Antibody substitutions against a PTS transporter IIB subunit

A lone cysteine sits in a loop of the target site, flanked by strands that carry a histidine and two arginines. The target is the PTS glucose/sucrose transporter subunit IIB from Actinomycetes, and the binder is an antibody Fv. Every structure and effect here is predicted, and none comes from a binding measurement.

Target sequence: MTTAQPAPPYPGDKYQATAAVLRDLLGGSGNITALEHCVTRLRLSLTERSLVNDTALRDHPAVLGVLERDTFQIIVGPAAVAPLTAALRHLLGPDADS

Starting Fv: VH: QVQLQESGPGLVKPSETLSLTCTVSGFSISGYDWHWVRQAPGKGLEWLGVIADDGETFYNTPFTSRLTISVDTSKNQFSLKLSSVTAADTAVYYCARSGVTYFDHWGQGTLVTVSS VL: EIVLTQSPDFQSVTPKEKVTITCRASQSVLNYLHWYQQKPDQSPKLLIKHATQSVSGIPSRFSGSGSGTDFTLTINSLEAEDAATYYCQQTYGESMTFGQGTKLEIK

Predicted structure:
């Protein structure tokens, strides 16, 4: 019959939730091979650019813009960039960057 | 090797605008973030603001109404304007570069004195 | 605003000794804490990035430790040329801030 499932732990960090959405819009953890950031931007290396959901990414409230140079870059602003990078690294695990 | 060089007037009158330029050589200004930092005589370092590679500017809270940072990519330069200066704005002014968030290159600094 | 408080403000030290300088942040900055050396009449120079990471060209006697709010710069076997003022910097927040500085003098 039904068993009680434990309640999911409270996430405690709003950046965790945003990072999970961005990871999925970027094509999932397997699509992200490197992660760094600068003053305002996440800098990502992607395996397959076509897995990015461009429309949903640009429309996301945390995303102020996208810049493509030698890396795929997401502008998130100076307040969010460090905590969001930390949250995203936590979701991706040690193989993505560091 | 990357070199940063501040230039501008060393003496500015109170209530006027302090104007400095940082000339970057050895690297393109595109691809990096560019900062202004100052140090009053005998005091510590104070971050003023940044112009990011995406063109956005961010200023330390006390300076939001007086500070403008701009870039001229054709000259490989970025600039600072600080309006309505007082003697409290007397300092050595440094330009600096970041590729991540730490400052890996600094200019030599230029003293600006605000005096009647 | 994230305030960084260094200790001590001054230290008179003898060559070959081990020196520690601390930096405490008013809130967590994770590992976004960097150390700079400034010799008299010179620009600051990056010593340690991201709390613990070495910088190319910096002598191995310089090391950093800590995370979150409590950070330490260590100079193992001080050299005379290490007489300088040392600053910690946080780049976690929207406004970057520096500690007030620690001046080391050689006896």

HC and LC mark the antibody's heavy and light chains, and unmarked residues are the target's. Numbering is sequential along each chain. Each candidate is made from, and compared with, the parent, meaning the best design so far.

Q: What does LC Y92L do in CDR-L3?

A: It is predicted to be damaging. The tyrosine rests against helix residues A82 and P83, while leucine gives no reliable binding pose. The broad ring may cover this surface better.

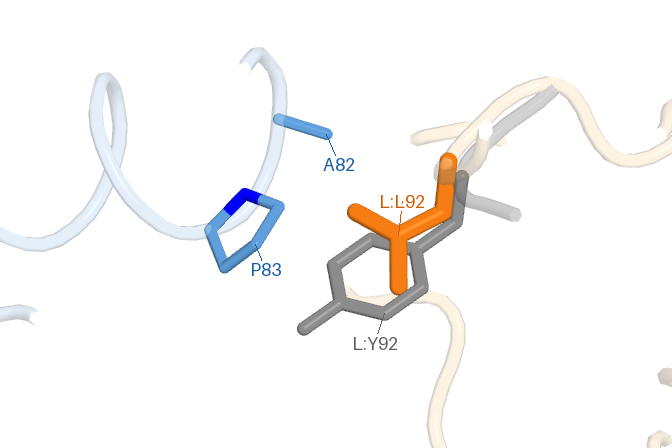
LC Y92L is shown by A82 and P83, with the old side chain gray, the new one orange and target residues blue. Only one of the repeated predictions is pictured each time, with dashes for its possible hydrogen bonds; the discussion ignores those that don't recur across predictions.

Q: How does HC V100S fare in CDR-H3?

A: The calculation disfavors it. Valine only grazes E36 through V39, yet the serine candidate cannot be placed confidently. Such faint contacts do not explain the loss.

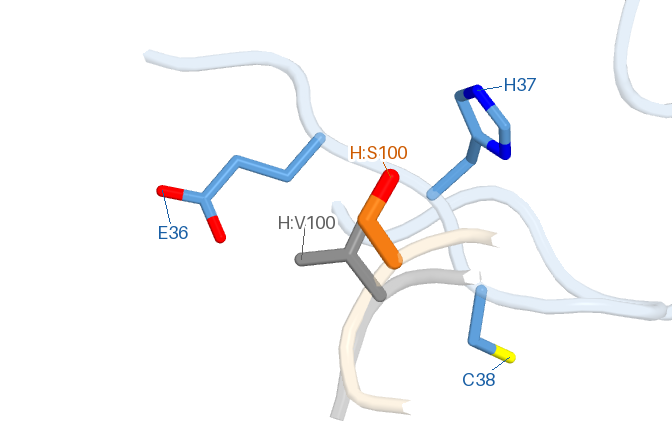
HC V100S is shown with E36, H37 and C38.

Q: What happens with HC D53W in CDR-H2?

A: The modelled interaction gets weaker. Aspartate forms a salt bridge with R69, which a bulky, neutral tryptophan cannot reproduce, and the pose becomes uncertain.

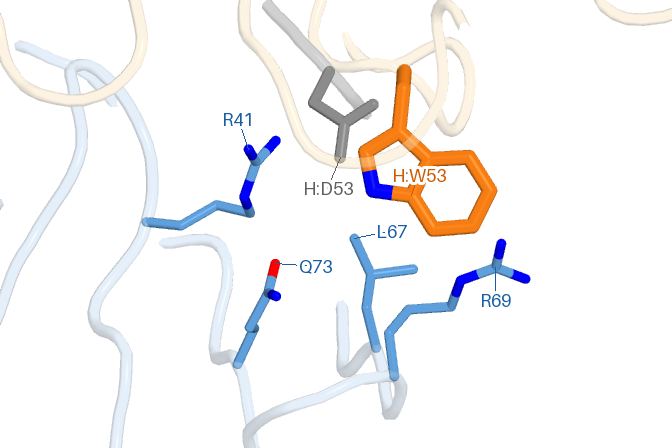
HC D53W appears with R41, L67, R69 and Q73.

Q: What follows from HC Y32E/E56I, spanning CDR-H1 and CDR-H2?

A: The modelled interaction gets much stronger, and this candidate becomes the parent. Neither old residue has a steady target contact. Now HC E32 makes a backbone hydrogen bond to R41, and HC I56 meets L64 and I75, a hydrophobic patch that plausibly suits isoleucine better than glutamate. HC D33 also gains hydrogen bonds and packing with T40, while HC V50 loses contact with V39. Neither substitution can be credited alone.

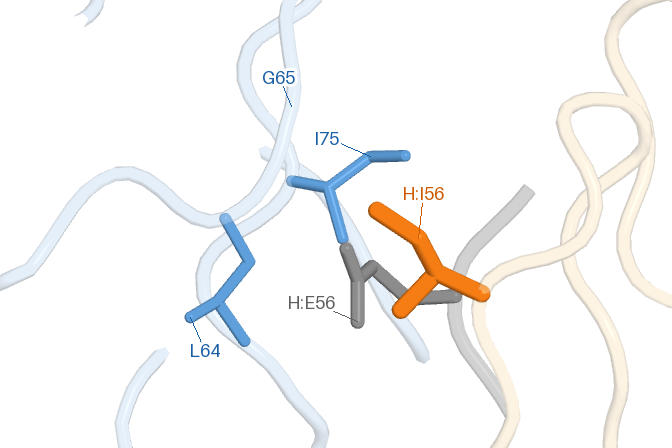
HC E56I is shown beside L64, G65 and I75.

Q: What does HC V100S do in this parent?

A: Here it is predicted to be advantageous, and it is carried forward. Serine, like valine, only brushes H37, C38 and V39, but neighbouring HC T101 gains packing against C38. The effect is probably indirect and dependent on the surrounding interface, since the same substitution is disfavored in the starting design.

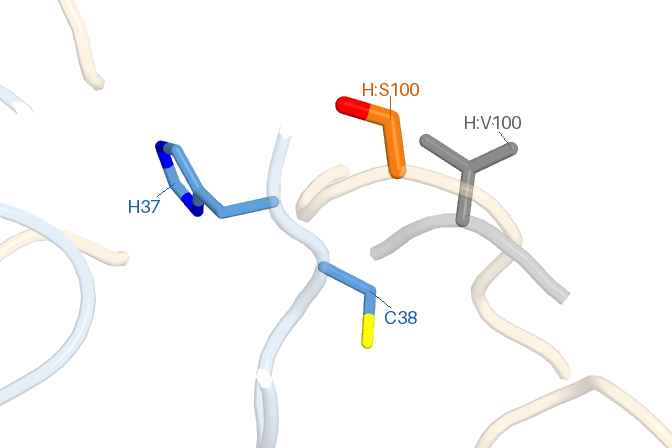
HC V100S appears beside H37 and C38.

Q: How does HC A52T fare in CDR-H2?

A: It is favored by the calculation and joins the parent. Alanine scarcely reaches T40, R41 and I75, whereas threonine nestles against them, apparently filling a small gap.

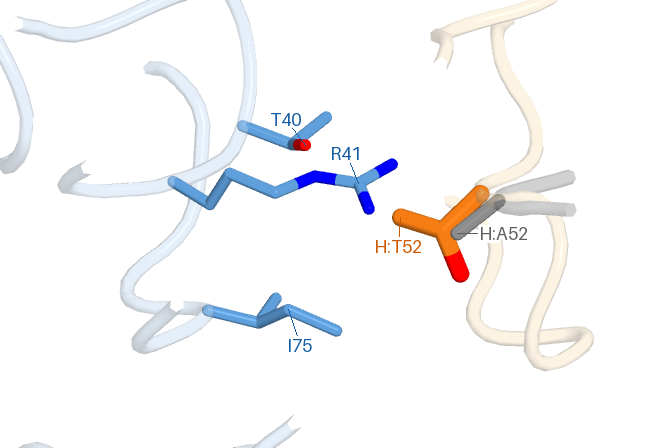
HC A52T is shown with T40, R41 and I75.

Q: What is the effect of HC G31L in CDR-H1?

A: It is predicted to be harmful. The backbone hydrogen bond to R43 survives, so the contacts offer no explanation. Glycine may allow a loop shape that leucine strains.

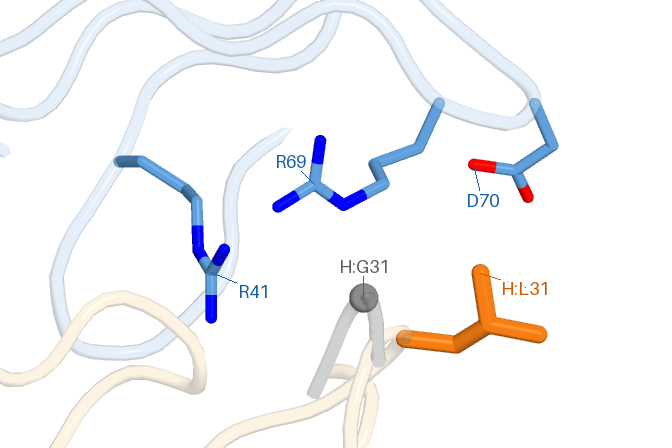
HC G31L appears with R41, R69 and D70.

Q: What about HC D33A/T52L?

A: The calculation strongly disfavors the pair, and no dependable pose emerges. In the parent, HC D33 of CDR-H1 forms a salt bridge with R41 and hydrogen bonds with the V39 and T40 backbone and the T40 side chain. Alanine's methyl group can do none of this, and leucine may crowd the threonine's space by T40, R41 and I75. Their shares cannot be separated.

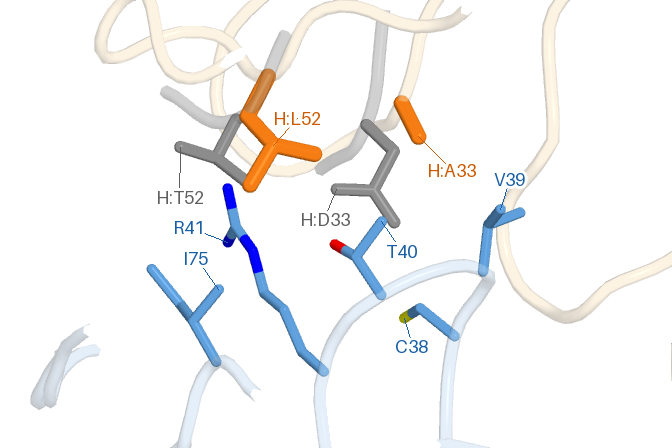
HC D33A/T52L is shown with C38, V39, T40, R41 and I75.

Q: And HC D33I on its own?

A: The modelled interaction gets much weaker, leaving the pose unresolved. Isoleucine offers no charge for R41 and no side-chain hydrogen bonds for V39 or T40, which suggests that this polar network anchors the antibody.

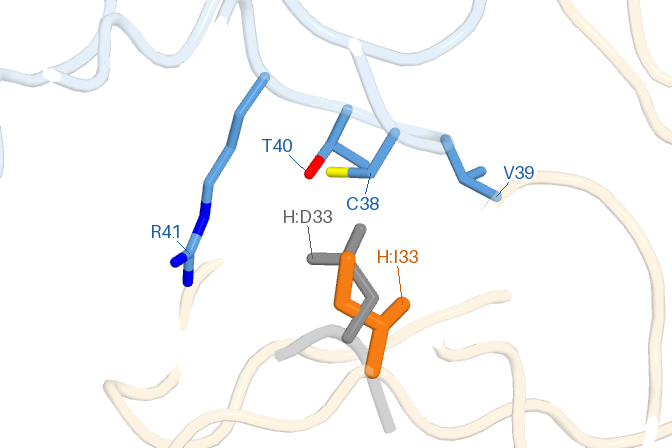
HC D33I appears with C38, V39, T40 and R41.

Q: What does HC I56T change?

A: It is predicted to be tolerated, with no clear gain, so the parent stays. Threonine loses L64 but keeps I75, which may be contact enough.

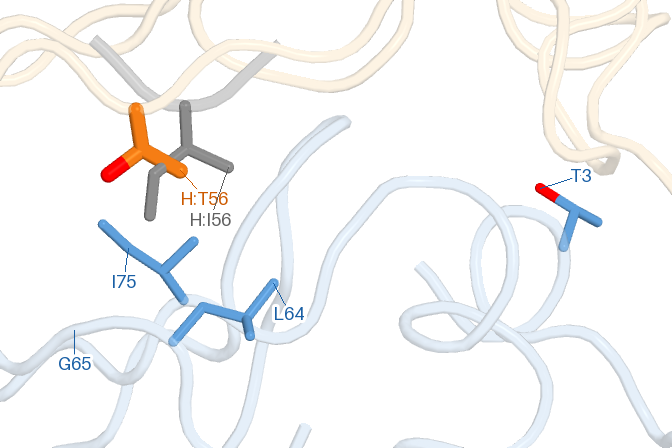
HC I56T is shown with T3, L64, G65 and I75.

Q: How does HC T101V fare in CDR-H3?

A: The modelled interaction is essentially unchanged, and the parent keeps threonine. These similarly shaped side chains both lie against C38, so the hydroxyl seems dispensable.

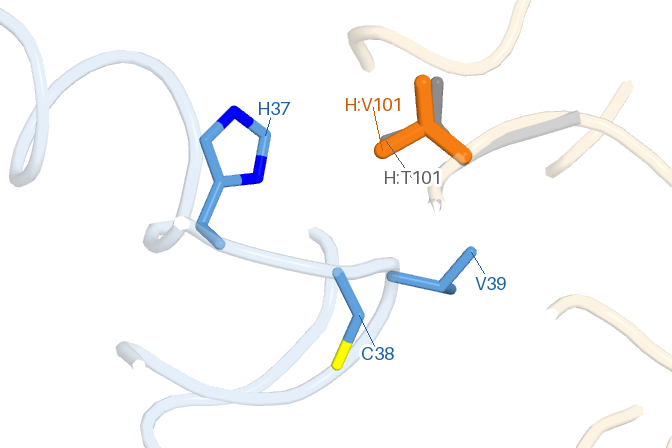
HC T101V appears beside H37, C38 and V39.

Q: What happens with HC T52W?

A: It is predicted to be severely damaging. Threonine's fit against T40, R41 and I75 gives way to an uncertain pose. A gap that alanine underfills is probably far too small for tryptophan.

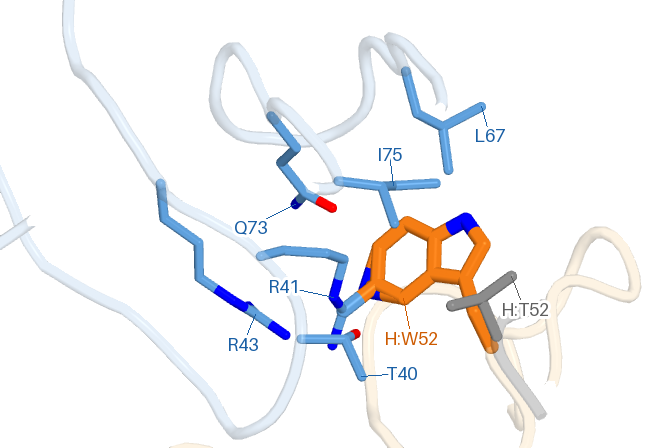
HC T52W is shown with T40, R41, R43, L67, Q73 and I75.

Q: What is the effect of HC I56D?

A: The calculation disfavors it. Aspartate hardly reaches L64 and I75, where isoleucine packs. Since threonine is tolerated, the likely problems are charge beside a hydrophobic patch and lost packing with I75.

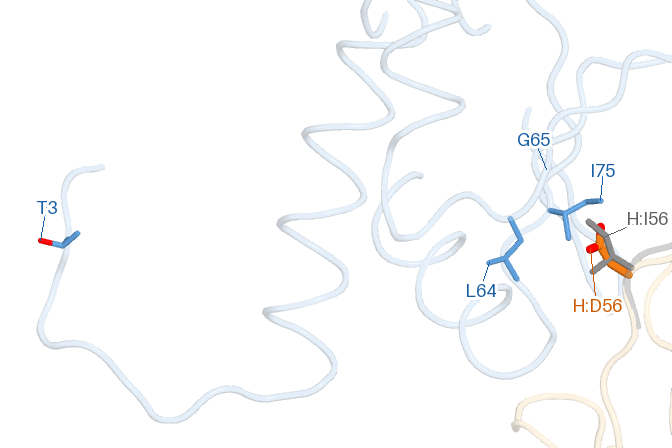
HC I56D appears with T3, L64, G65 and I75.

Q: What follows from HC E32Q/LC G93M?

A: Together they are predicted to be very harmful. Glutamine keeps the backbone hydrogen bond to R41. In CDR-L3, methionine skims P78 and A79 as glycine does, and also Y15, while LC E94 loses its packing with A79. Lost charge near the arginines or a disturbed loop could contribute, but these modest contact changes do not settle the cause.

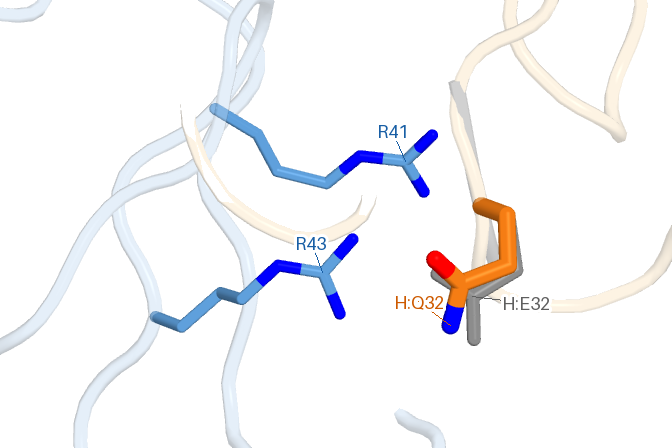
HC E32Q is shown beside R41 and R43.

Q: How does HC D53L fare?

A: The modelled interaction gets far weaker. In this parent, aspartate forms salt bridges with both R41 and R69, and leucine trades them for contact with L67. HC E32 also loses its bond to R41, and HC T52 its packing with R41 and I75. The acid appears to hold its neighbours in place.

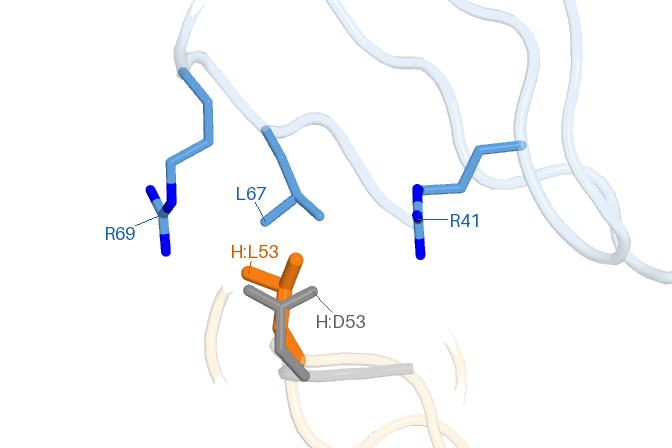
HC D53L appears with R41, L67 and R69.

Q: What does HC D54N/F58P do in CDR-H2?

A: It is heavily disfavored by the calculation. Asparagine retains the contact with L67, but where phenylalanine spans T40, L64, I75, G77 and P78, proline keeps only P78. HC I56 also loses I75, although HC E32 gains a salt bridge with R43. The missing ring is a plausible cause, but neither substitution is tested alone.

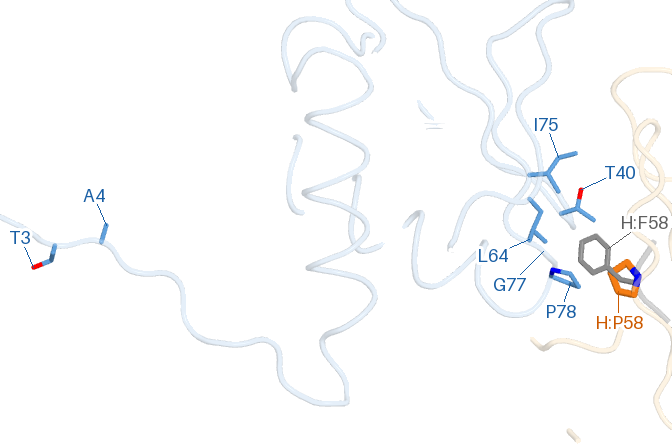
HC F58P is shown with T3, A4, T40, L64, I75, G77 and P78.

Q: What about LC M96L in CDR-L3?

A: It is predicted to be harmless, but brings no clear benefit and is not kept. Both side chains press against V39, which seems to accept either hydrophobic partner.

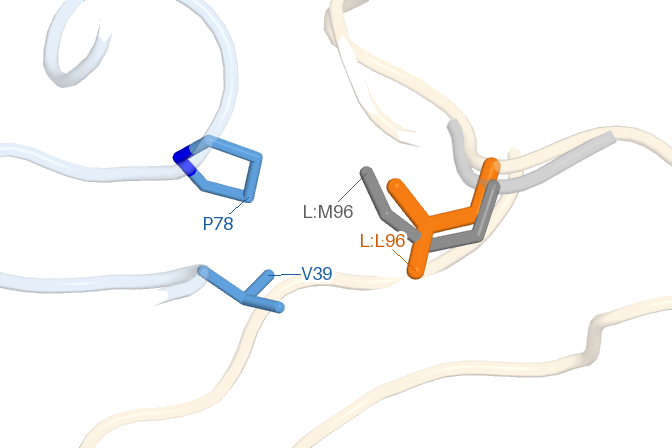
LC M96L appears beside V39 and P78.

Q: What happens with HC D53N/G99F?

A: The pair is predicted to be highly damaging. Asparagine replaces the salt bridges to R41 and R69 with a hydrogen bond to R41. In CDR-H3, glycine grazes C38 and R43, while phenylalanine finds no lasting contact. A new HC E32 salt bridge with R43 and a backbone hydrogen bond between HC S100 and V39 do not compensate. Lost charge would fit the other HC D53 candidates, though phenylalanine may contribute.

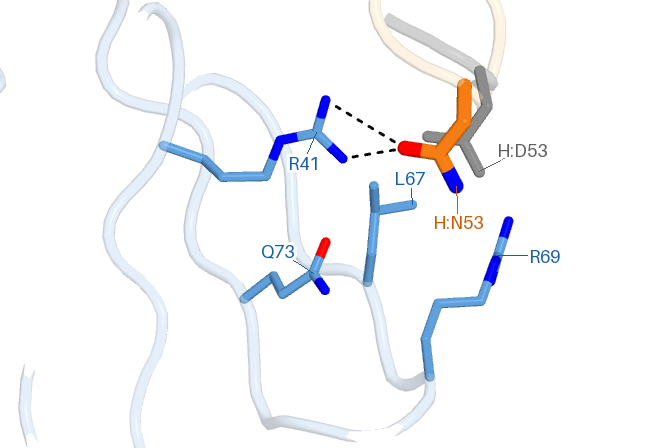
HC D53N is shown with R41, L67, R69 and Q73.

The best design overall carries HC Y32E/A52T/E56I/V100S with an unchanged LC. The calculation favors it greatly over the start, and its interface is predicted with confidence.

Final Fv: VH: QVQLQESGPGLVKPSETLSLTCTVSGFSISGEDWHWVRQAPGKGLEWLGVITDDGITFYNTPFTSRLTISVDTSKNQFSLKLSSVTAADTAVYYCARSGSTYFDHWGQGTLVTVSS VL: EIVLTQSPDFQSVTPKEKVTITCRASQSVLNYLHWYQQKPDQSPKLLIKHATQSVSGIPSRFSGSGSGTDFTLTINSLEAEDAATYYCQQTYGESMTFGQGTKLEIK

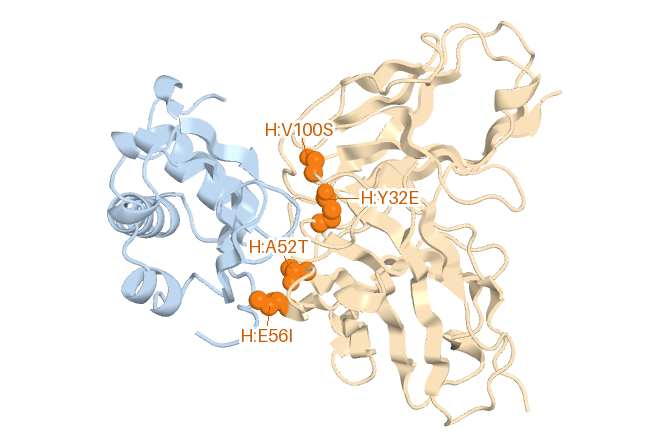
The final complex is shown with the target pale blue, the antibody pale orange and the side chains of HC Y32E/A52T/E56I/V100S as orange spheres.

Above all, the predictions favor acidic side chains at the polar centre of this site: HC D33 for V39, T40 and R41, and HC D53 for R41 and R69. HC G31 and HC E32 add backbone hydrogen bonds to R43 and R41. Around this centre, they favor a compact threonine at HC 52, an uncharged, branched residue at HC 56 against I75, and probably an aromatic ring at HC 58. Tyrosine is preferred to leucine at LC 92, beside the helix.

There is some freedom at HC 101 (threonine or valine) and LC 96 (methionine or leucine), while serine at HC 100 is favored only once HC Y32E/E56I is present. The predictions argue against removing either central aspartate, adding bulk at HC 31, overfilling HC 52, or placing an acid against L64 and I75.